Sequence changes in a nanobody modelled against ribosomal protein uS8

The nanobody covered a surface of small ribosomal subunit protein uS8, from the Patescibacteria group, made up of helices and adjoining strands and loops. All structures and outcomes were computed, with the effect of each change inferred from the predicted interface and none measured.

Target sequence: MTDPLADLLIRIKNAQSSKHKTTLVPYSRLKESLVKILITNNYLTDYQVEGNQAAEKNLNLTLKYVRKQPAVAQIKRISKPGVRHYVNQFNIKKLTIGRGLVIISTSQGMMTAKEARKQRLGGEIICKIN

Starting nanobody sequence: QVQLVESGGGLVQAGGSLRLSCAASESTFRYYDVGWFRQAPGPEREFVATITAGAGITYYRNSVKGRFTISRDNAKNTVYLQMNNMKPEDTAVYYCAATLVPFEDPSGGPYYWGQGTQVTVSS

A model of the two together, with the target as the first chain:
Amino acid sequence: MTDPLADLLIRIKNAQSSKHKTTLVPYSRLKESLVKILITNNYLTDYQVEGNQAAEKNLNLTLKYVRKQPAVAQIKRISKPGVRHYVNQFNIKKLTIGRGLVIISTSQGMMTAKEARKQRLGGEIICKIN
Amino acid sequence: QVQLVESGGGLVQAGGSLRLSCAASESTFRYYDVGWFRQAPGPEREFVATITAGAGITYYRNSVKGRFTISRDNAKNTVYLQMNNMKPEDTAVYYCAATLVPFEDPSGGPYYWGQGTQVTVSS
Repeated sequence: MTDPLADLLIRIKNAQSSKHKTTLVPYSRLKESLVKILITNNYLTDYQVEGNQAAEKNLNLTLKYVRKQPAVAQIKRISKPGVRHYVNQFNIKKLTIGRGLVIISTSQGMMTAKEARKQRLGGEIICKIN
Repeated sequence: QVQLVESGGGLVQAGGSLRLSCAASESTFRYYDVGWFRQAPGPEREFVATITAGAGITYYRNSVKGRFTISRDNAKNTVYLQMNNMKPEDTAVYYCAATLVPFEDPSGGPYYWGQGTQVTVSS
């Protein structure tokens, strides 16, 4: 059940390919959590929640470009419906080495692999973003 | 990674007021849900108040409702706890905590803690 996150990432990628300044994505708590992670790791600039009711709420994302290039250059889905990939707390170090951002779903919530390592947690490997 | 510094603690008479501050150096602090927790002598740290990122929705422990107010000033990267009508039972070390995962979601635990500030209410 990762379709909402894939939808979010695809919408960001498509909007950046079209060189848009902003994009709207239907609201969910899971999407908002990933957006916060992307902002704090410099892949997005800002977000706001628009709308007054849960069913009609949107995330208005402010996209980020560095030297006129999309800040989100590449997205690789790791876990998909029917094919899940996990990492334990001892092997997570390998995911914190190198460039890019690896997103893990842990018992404490969704976080980066670097944060999961600090918290001594393992979990499901969701995606990698460059 | 966010680093938190609490301030504003001290000695106050019963019925008095104090304002605690939780400051961070990073501008991304505005995206964190932030909470105040306290620990009296004893093993457990108890929830006092939280404020969400974005909408700024607040939640309070029942024993402090109406007396304490949590607020945030994103321009100053600071969250405040205004404590009014203080009672001796409010005596504790107060900790600021921050998380990108909503407090109501799995486990609810904050990732980052300040060092704490002592609050003492004399009768």

Residues were numbered sequentially along each chain, without an antibody numbering scheme. In the starting model, binder R30, D33 and E104 formed salt bridges with target D46, K36 and R29, respectively. Binder Y31 lay against target I39 and Y47, and binder L100 against target K36, I37 and T40. Each design was compared with the parent sequence, the best found up to that point.

(1) P to V at position 102 and Y to H at position 112, both in CDR3, were predicted to be beneficial. Binder P102 had only grazed target S33, whereas the valine rested against R29, S33 and K36. Binder H112 lost the tyrosine's hydrogen bond to target E115, while the backbones of binder Y31 and G54 gained hydrogen bonds to target K36 and Y47. Closer packing may have outweighed the loss. Both substitutions were carried forward.

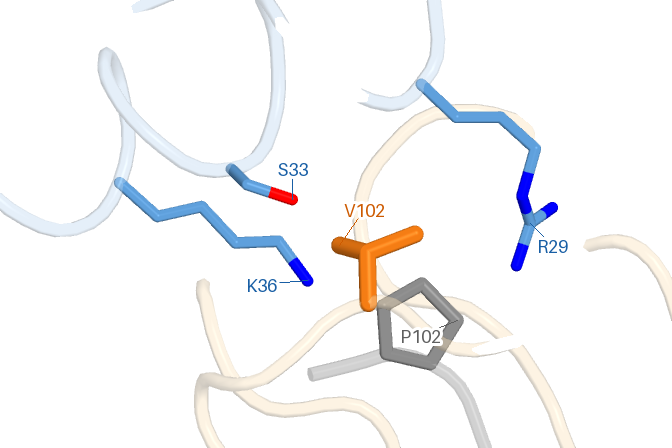
P to V at binder position 102 beside target R29, S33 and K36, with the old side chain gray, the new one orange and target residues blue. In every panel, a dashed line is a polar contact in that particular model; a bond that most other predictions lack is treated as absent in the text.

(2) D to S at position 33 in CDR1 and L to D at position 100 in CDR3 were expected to reduce affinity sharply. The variant could not be placed reliably on the target. Serine lacked the charge that had paired binder D33 with target K36, and aspartate was probably a poor replacement for the leucine lying against target T40. The parent sequence was kept.

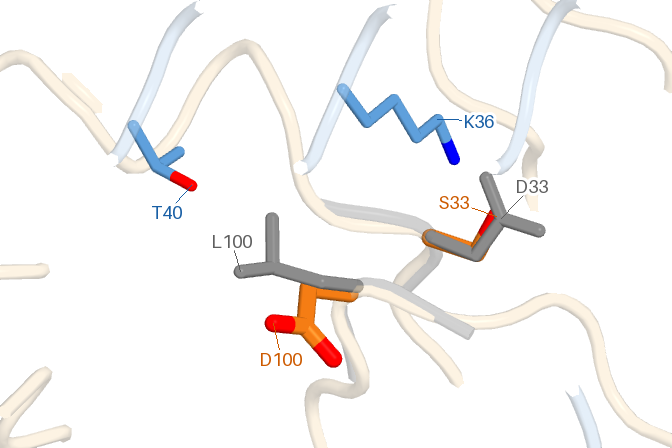
L to D at binder position 100 and D to S at position 33, overlaid on the parent pose, with target K36 and T40.

(3) With G to R at position 54 in CDR2 and L to I at position 100, the modelled interaction became weaker. Binder R54 kept a hydrogen bond to target Y47, lay against that residue and formed a salt bridge with target D46, which binder R30 relinquished. Binder I100 contacted target K36 as well as T40, while binder E104 lost its packing against target R29. These mixed changes did not clearly explain the decline, and neither substitution was retained.

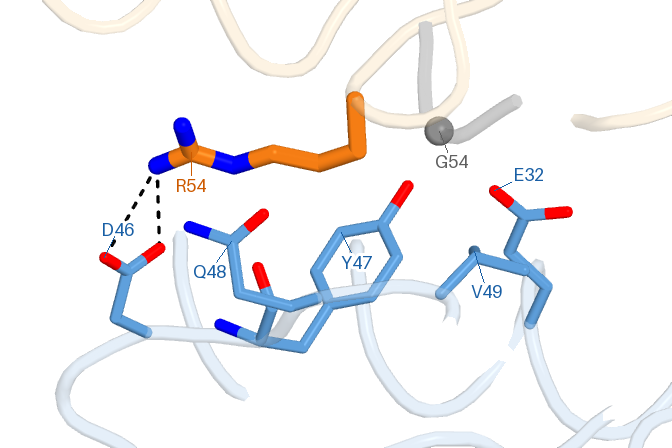
G to R at binder position 54, near target D46, Y47 and Q48.

(4) A to E at position 53 in CDR2, combined with P to L at position 110 in CDR3, was predicted to be strongly deleterious and was dropped. No dependable binding mode emerged. Binder A53 had sat at the edge of target K36 and Y47, perhaps with little room for glutamate. Binder P110 had rested on target Q108 and Q119, and its ring may also have constrained the loop.

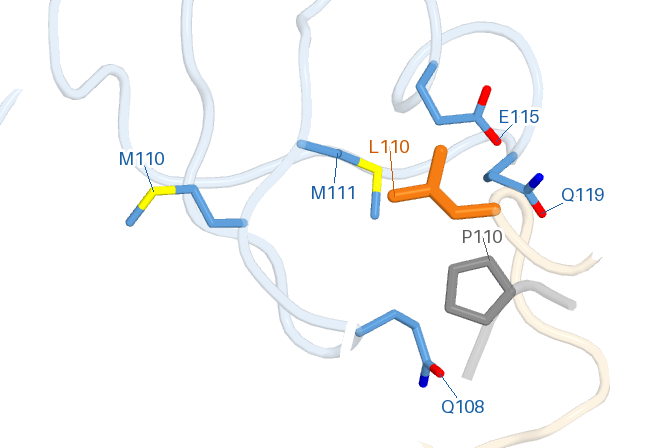
P to L at binder position 110, overlaid on the parent pose, with target Q108, M111 and Q119.

(5) The design carrying D to N at position 33 and P to K at position 110 greatly underperformed in silico. Its placement was uncertain, and it was discarded. Asparagine resembles aspartate in shape but cannot form the salt bridge to target K36, while lysine removed the proline ring from target Q108 and Q119. Either loss could have been responsible.

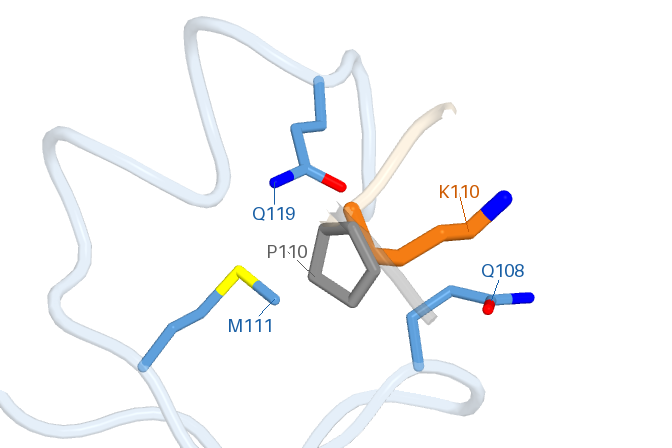
P to K at binder position 110, with target Q108, M111 and Q119.

(6) G to K at position 54 and F to Y at position 103 in CDR3 were expected to enhance affinity, and both entered the parent sequence. Binder K54 took over the salt bridge to target D46 from binder R30, lay against target Y47 and hydrogen-bonded to its backbone. At position 103, a backbone hydrogen bond to target R29 gave way to one from the tyrosine to the backbone of target Q108. Binder L100 regained contact with target K36 and I37. Since arginine had made the same contacts as lysine in design 3, the accompanying substitutions may have decided the different outcomes.

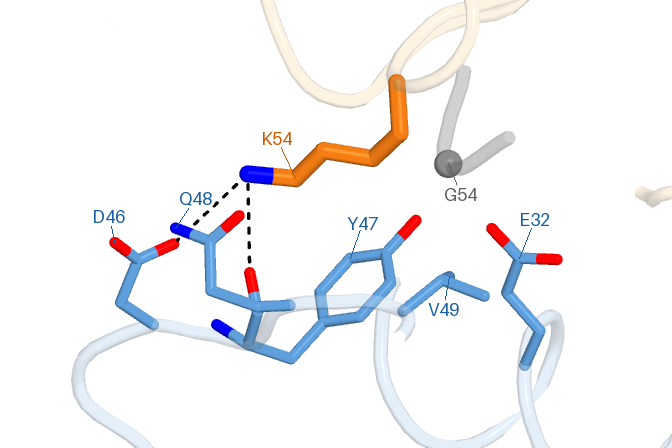
G to K at binder position 54, near target D46, Y47 and Q48.

(7) The modelled interaction grew much stronger with R to S at position 30 in CDR1 and G to H at position 109 in CDR3. Neither arginine nor serine made a stable target contact, and histidine, replacing an unengaged glycine, only brushed target Q108. Binder E104 recovered its salt bridge with target R29. The direct contacts did not account for so large a gain, which may have reflected loop conformation. Both substitutions were adopted.

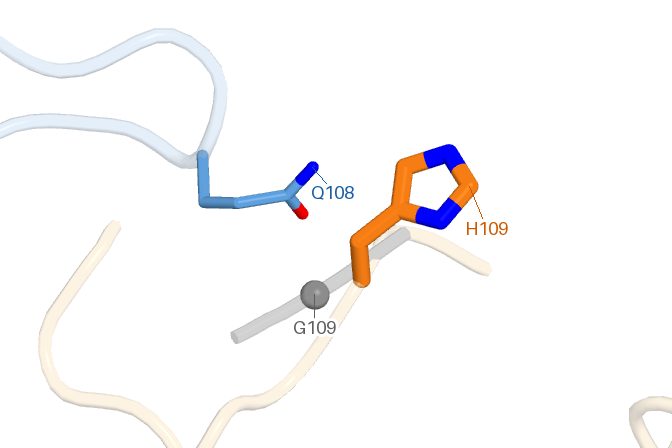
G to H at binder position 109, beside target Q108.

(8) V to T at position 101 and E to L at position 104, both in CDR3, were expected to hurt considerably and were not kept. Threonine lay against target G109 as valine had, but leucine lost both the salt bridge and the packing with target R29. The hydrogen bond from binder Y103 to target Q108 also disappeared. Loss of the charge pair was a plausible cause, though it was not tested alone.

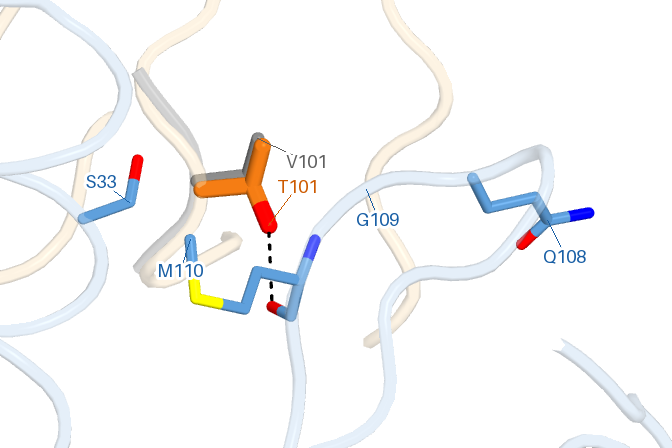
V to T at binder position 101, near target S33, Q108 and G109.

(9) D to E at position 33 and E to W at position 104 were predicted to be highly deleterious. The nanobody adopted a different pose, with binder E33 paired to target R29 instead of K36 and binder W104 against target L5. Lengthening one acidic side chain and replacing the other apparently disturbed the charge pairs that oriented the binder. The parent sequence stayed unchanged.

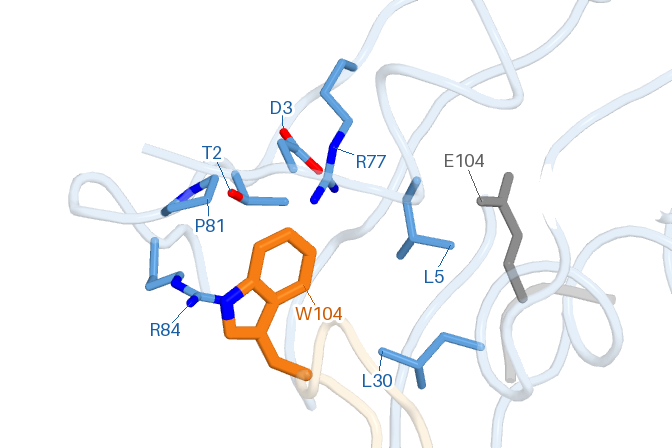
E to W at binder position 104, with the parent overlaid on the new pose, near target D3, L5 and L30.

(10) Y to L at position 103, together with H back to G at position 109, underperformed by a wide margin in silico. Leucine, lacking a hydroxyl, lost the hydrogen bond to the target Q108 backbone and made no lasting contact. Glycine, like histidine, only grazed that residue. Binder V101 left target G109, and binder Y111 lost its packing on target M111 and E115, suggesting a wider loosening of CDR3. Neither substitution was retained.

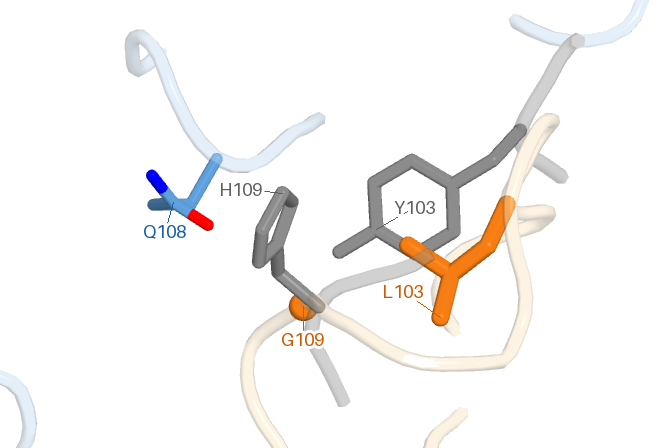
Y to L at binder position 103 and H to G at position 109, with target Q108.

(11) H to E at position 109 and Y to H at position 111 in CDR3 were expected to reduce affinity. Position 109 remained marginal to target Q108. Binder Y111 had spread across target M111, E115 and Q119. Histidine kept the M111 contact and the backbone hydrogen bond to Q119, and added packing and a hydrogen bond at target Q108, but its smaller ring covered neither E115 nor Q119. That exchange may have been unfavorable, and the design was set aside.

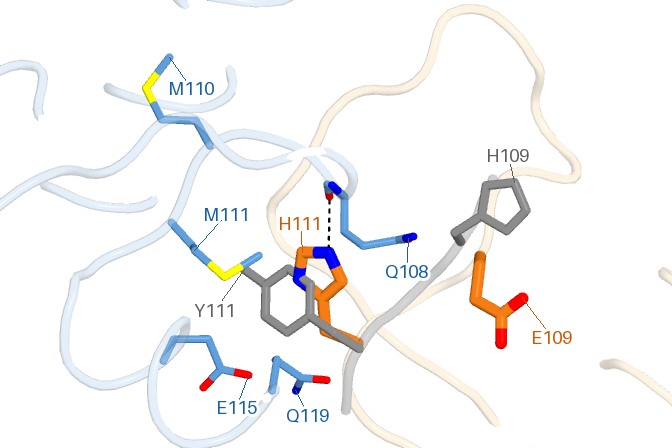
Y to H at binder position 111 and H to E at position 109, with target Q108, M111, E115 and Q119.

(12) D to Y at position 33 and Y to I at position 111 made the modelled interaction far weaker, leaving no credible pose. The first removed the charge facing target K36, and the second removed the aromatic ring spanning target M111, E115 and Q119. Both losses may have contributed, and the parent sequence was kept.

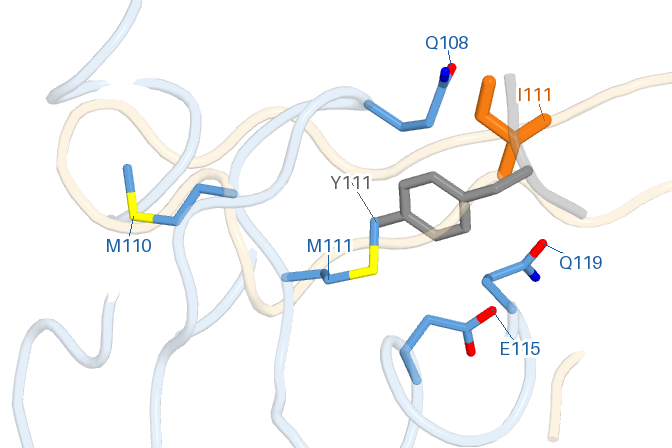
Y to I at binder position 111, overlaid on the parent pose, with target M111, E115 and Q119.

(13) V to F at position 102 and H to G at position 109 were expected to hurt badly. Phenylalanine preserved the contact with target R29 and the backbone hydrogen bond to S33, but lost the valine's packing against E32 and K36. Position 109 still only skimmed target Q108. Binder Y31 and Y103 lost hydrogen bonds to target K36 and Q108, respectively. The ring may have been too bulky, although the return to glycine could also have mattered. Both were discarded.

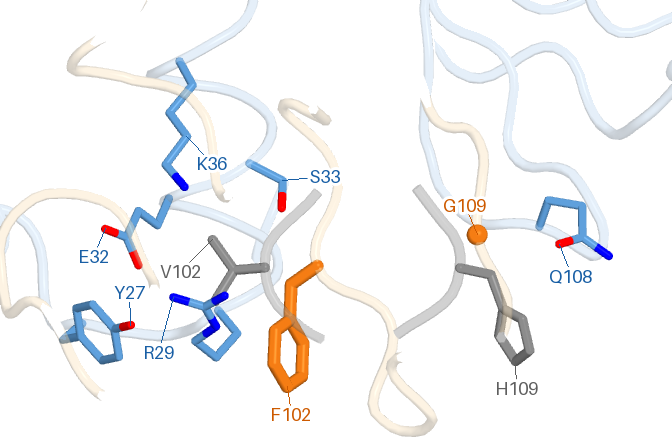
V to F at binder position 102 and H to G at position 109, with target R29, E32, S33, K36 and Q108.

(14) Y to D at position 31 in CDR1 and V to L at position 102 were predicted to be severely deleterious and were dropped. The model found no convincing complex. Binder Y31 had lain against target I39 and Y47 and hydrogen-bonded to D46 and the T45 backbone. Aspartate probably sacrificed that packing and brought a like charge near target D46. Leucine may also have fitted the helix less well than valine.

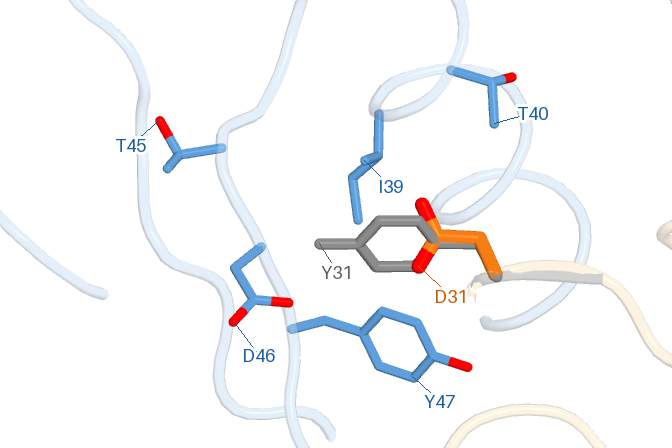
Y to D at binder position 31, overlaid on the parent pose, with target I39, T45, D46 and Y47.

(15) With A to V at position 53 and K to Y at position 54, the design fell far below the parent sequence in silico and had no well-defined pose. Tyrosine could not reproduce the lysine's salt bridge to target D46, and valine may have crowded target K36 and Y47, which alanine had just reached. Neither was carried forward.

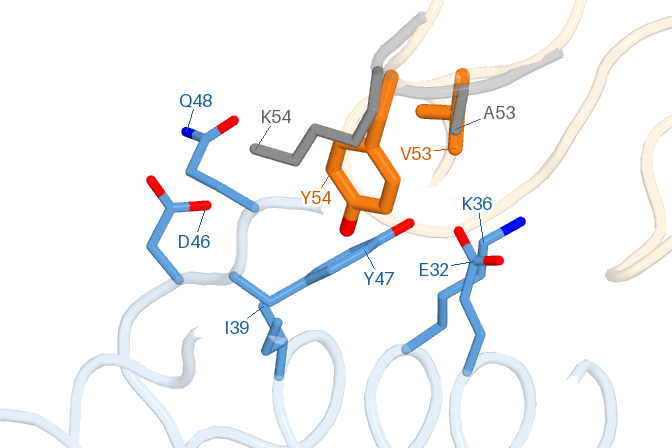
K to Y at binder position 54 and A to V at position 53, overlaid on the parent pose, with target K36, D46 and Y47.

Design 7 was the best overall, with a confidently modelled interface and a predicted interaction much stronger than at the start. It combined the substitutions from designs 1, 6 and 7.

Final nanobody sequence: QVQLVESGGGLVQAGGSLRLSCAASESTFSYYDVGWFRQAPGPEREFVATITAKAGITYYRNSVKGRFTISRDNAKNTVYLQMNNMKPEDTAVYYCAATLVVYEDPSGHPYHWGQGTQVTVSS

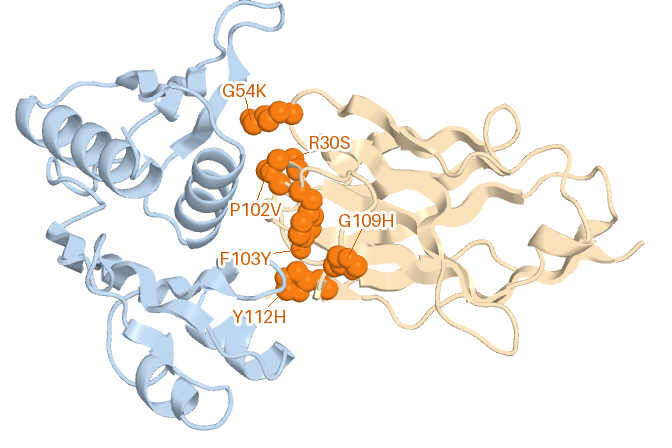
The final complex, with the target pale blue, the binder pale orange and side chains that differ from the start as orange spheres.

Because substitutions came in pairs, preferences at single positions remained inferences. The predictions favored complementary charges: binder D33 facing target K36, binder E104 facing target R29, and binder K54 facing target D46. They favored binder tyrosines at position 31 against target I39 and Y47, at 103 for a hydrogen bond to the target Q108 backbone, and at 111 across target M111, E115 and Q119. Aliphatic binder residues L100 and V102 suited the target helix carrying K36, with V101 against target G109. Binder S30 and H109 were favored together despite little direct contact. The predictions argued against removing these charges or tyrosines, enlarging binder A53 or V102, introducing a charge at binder position 100, and replacing binder P110.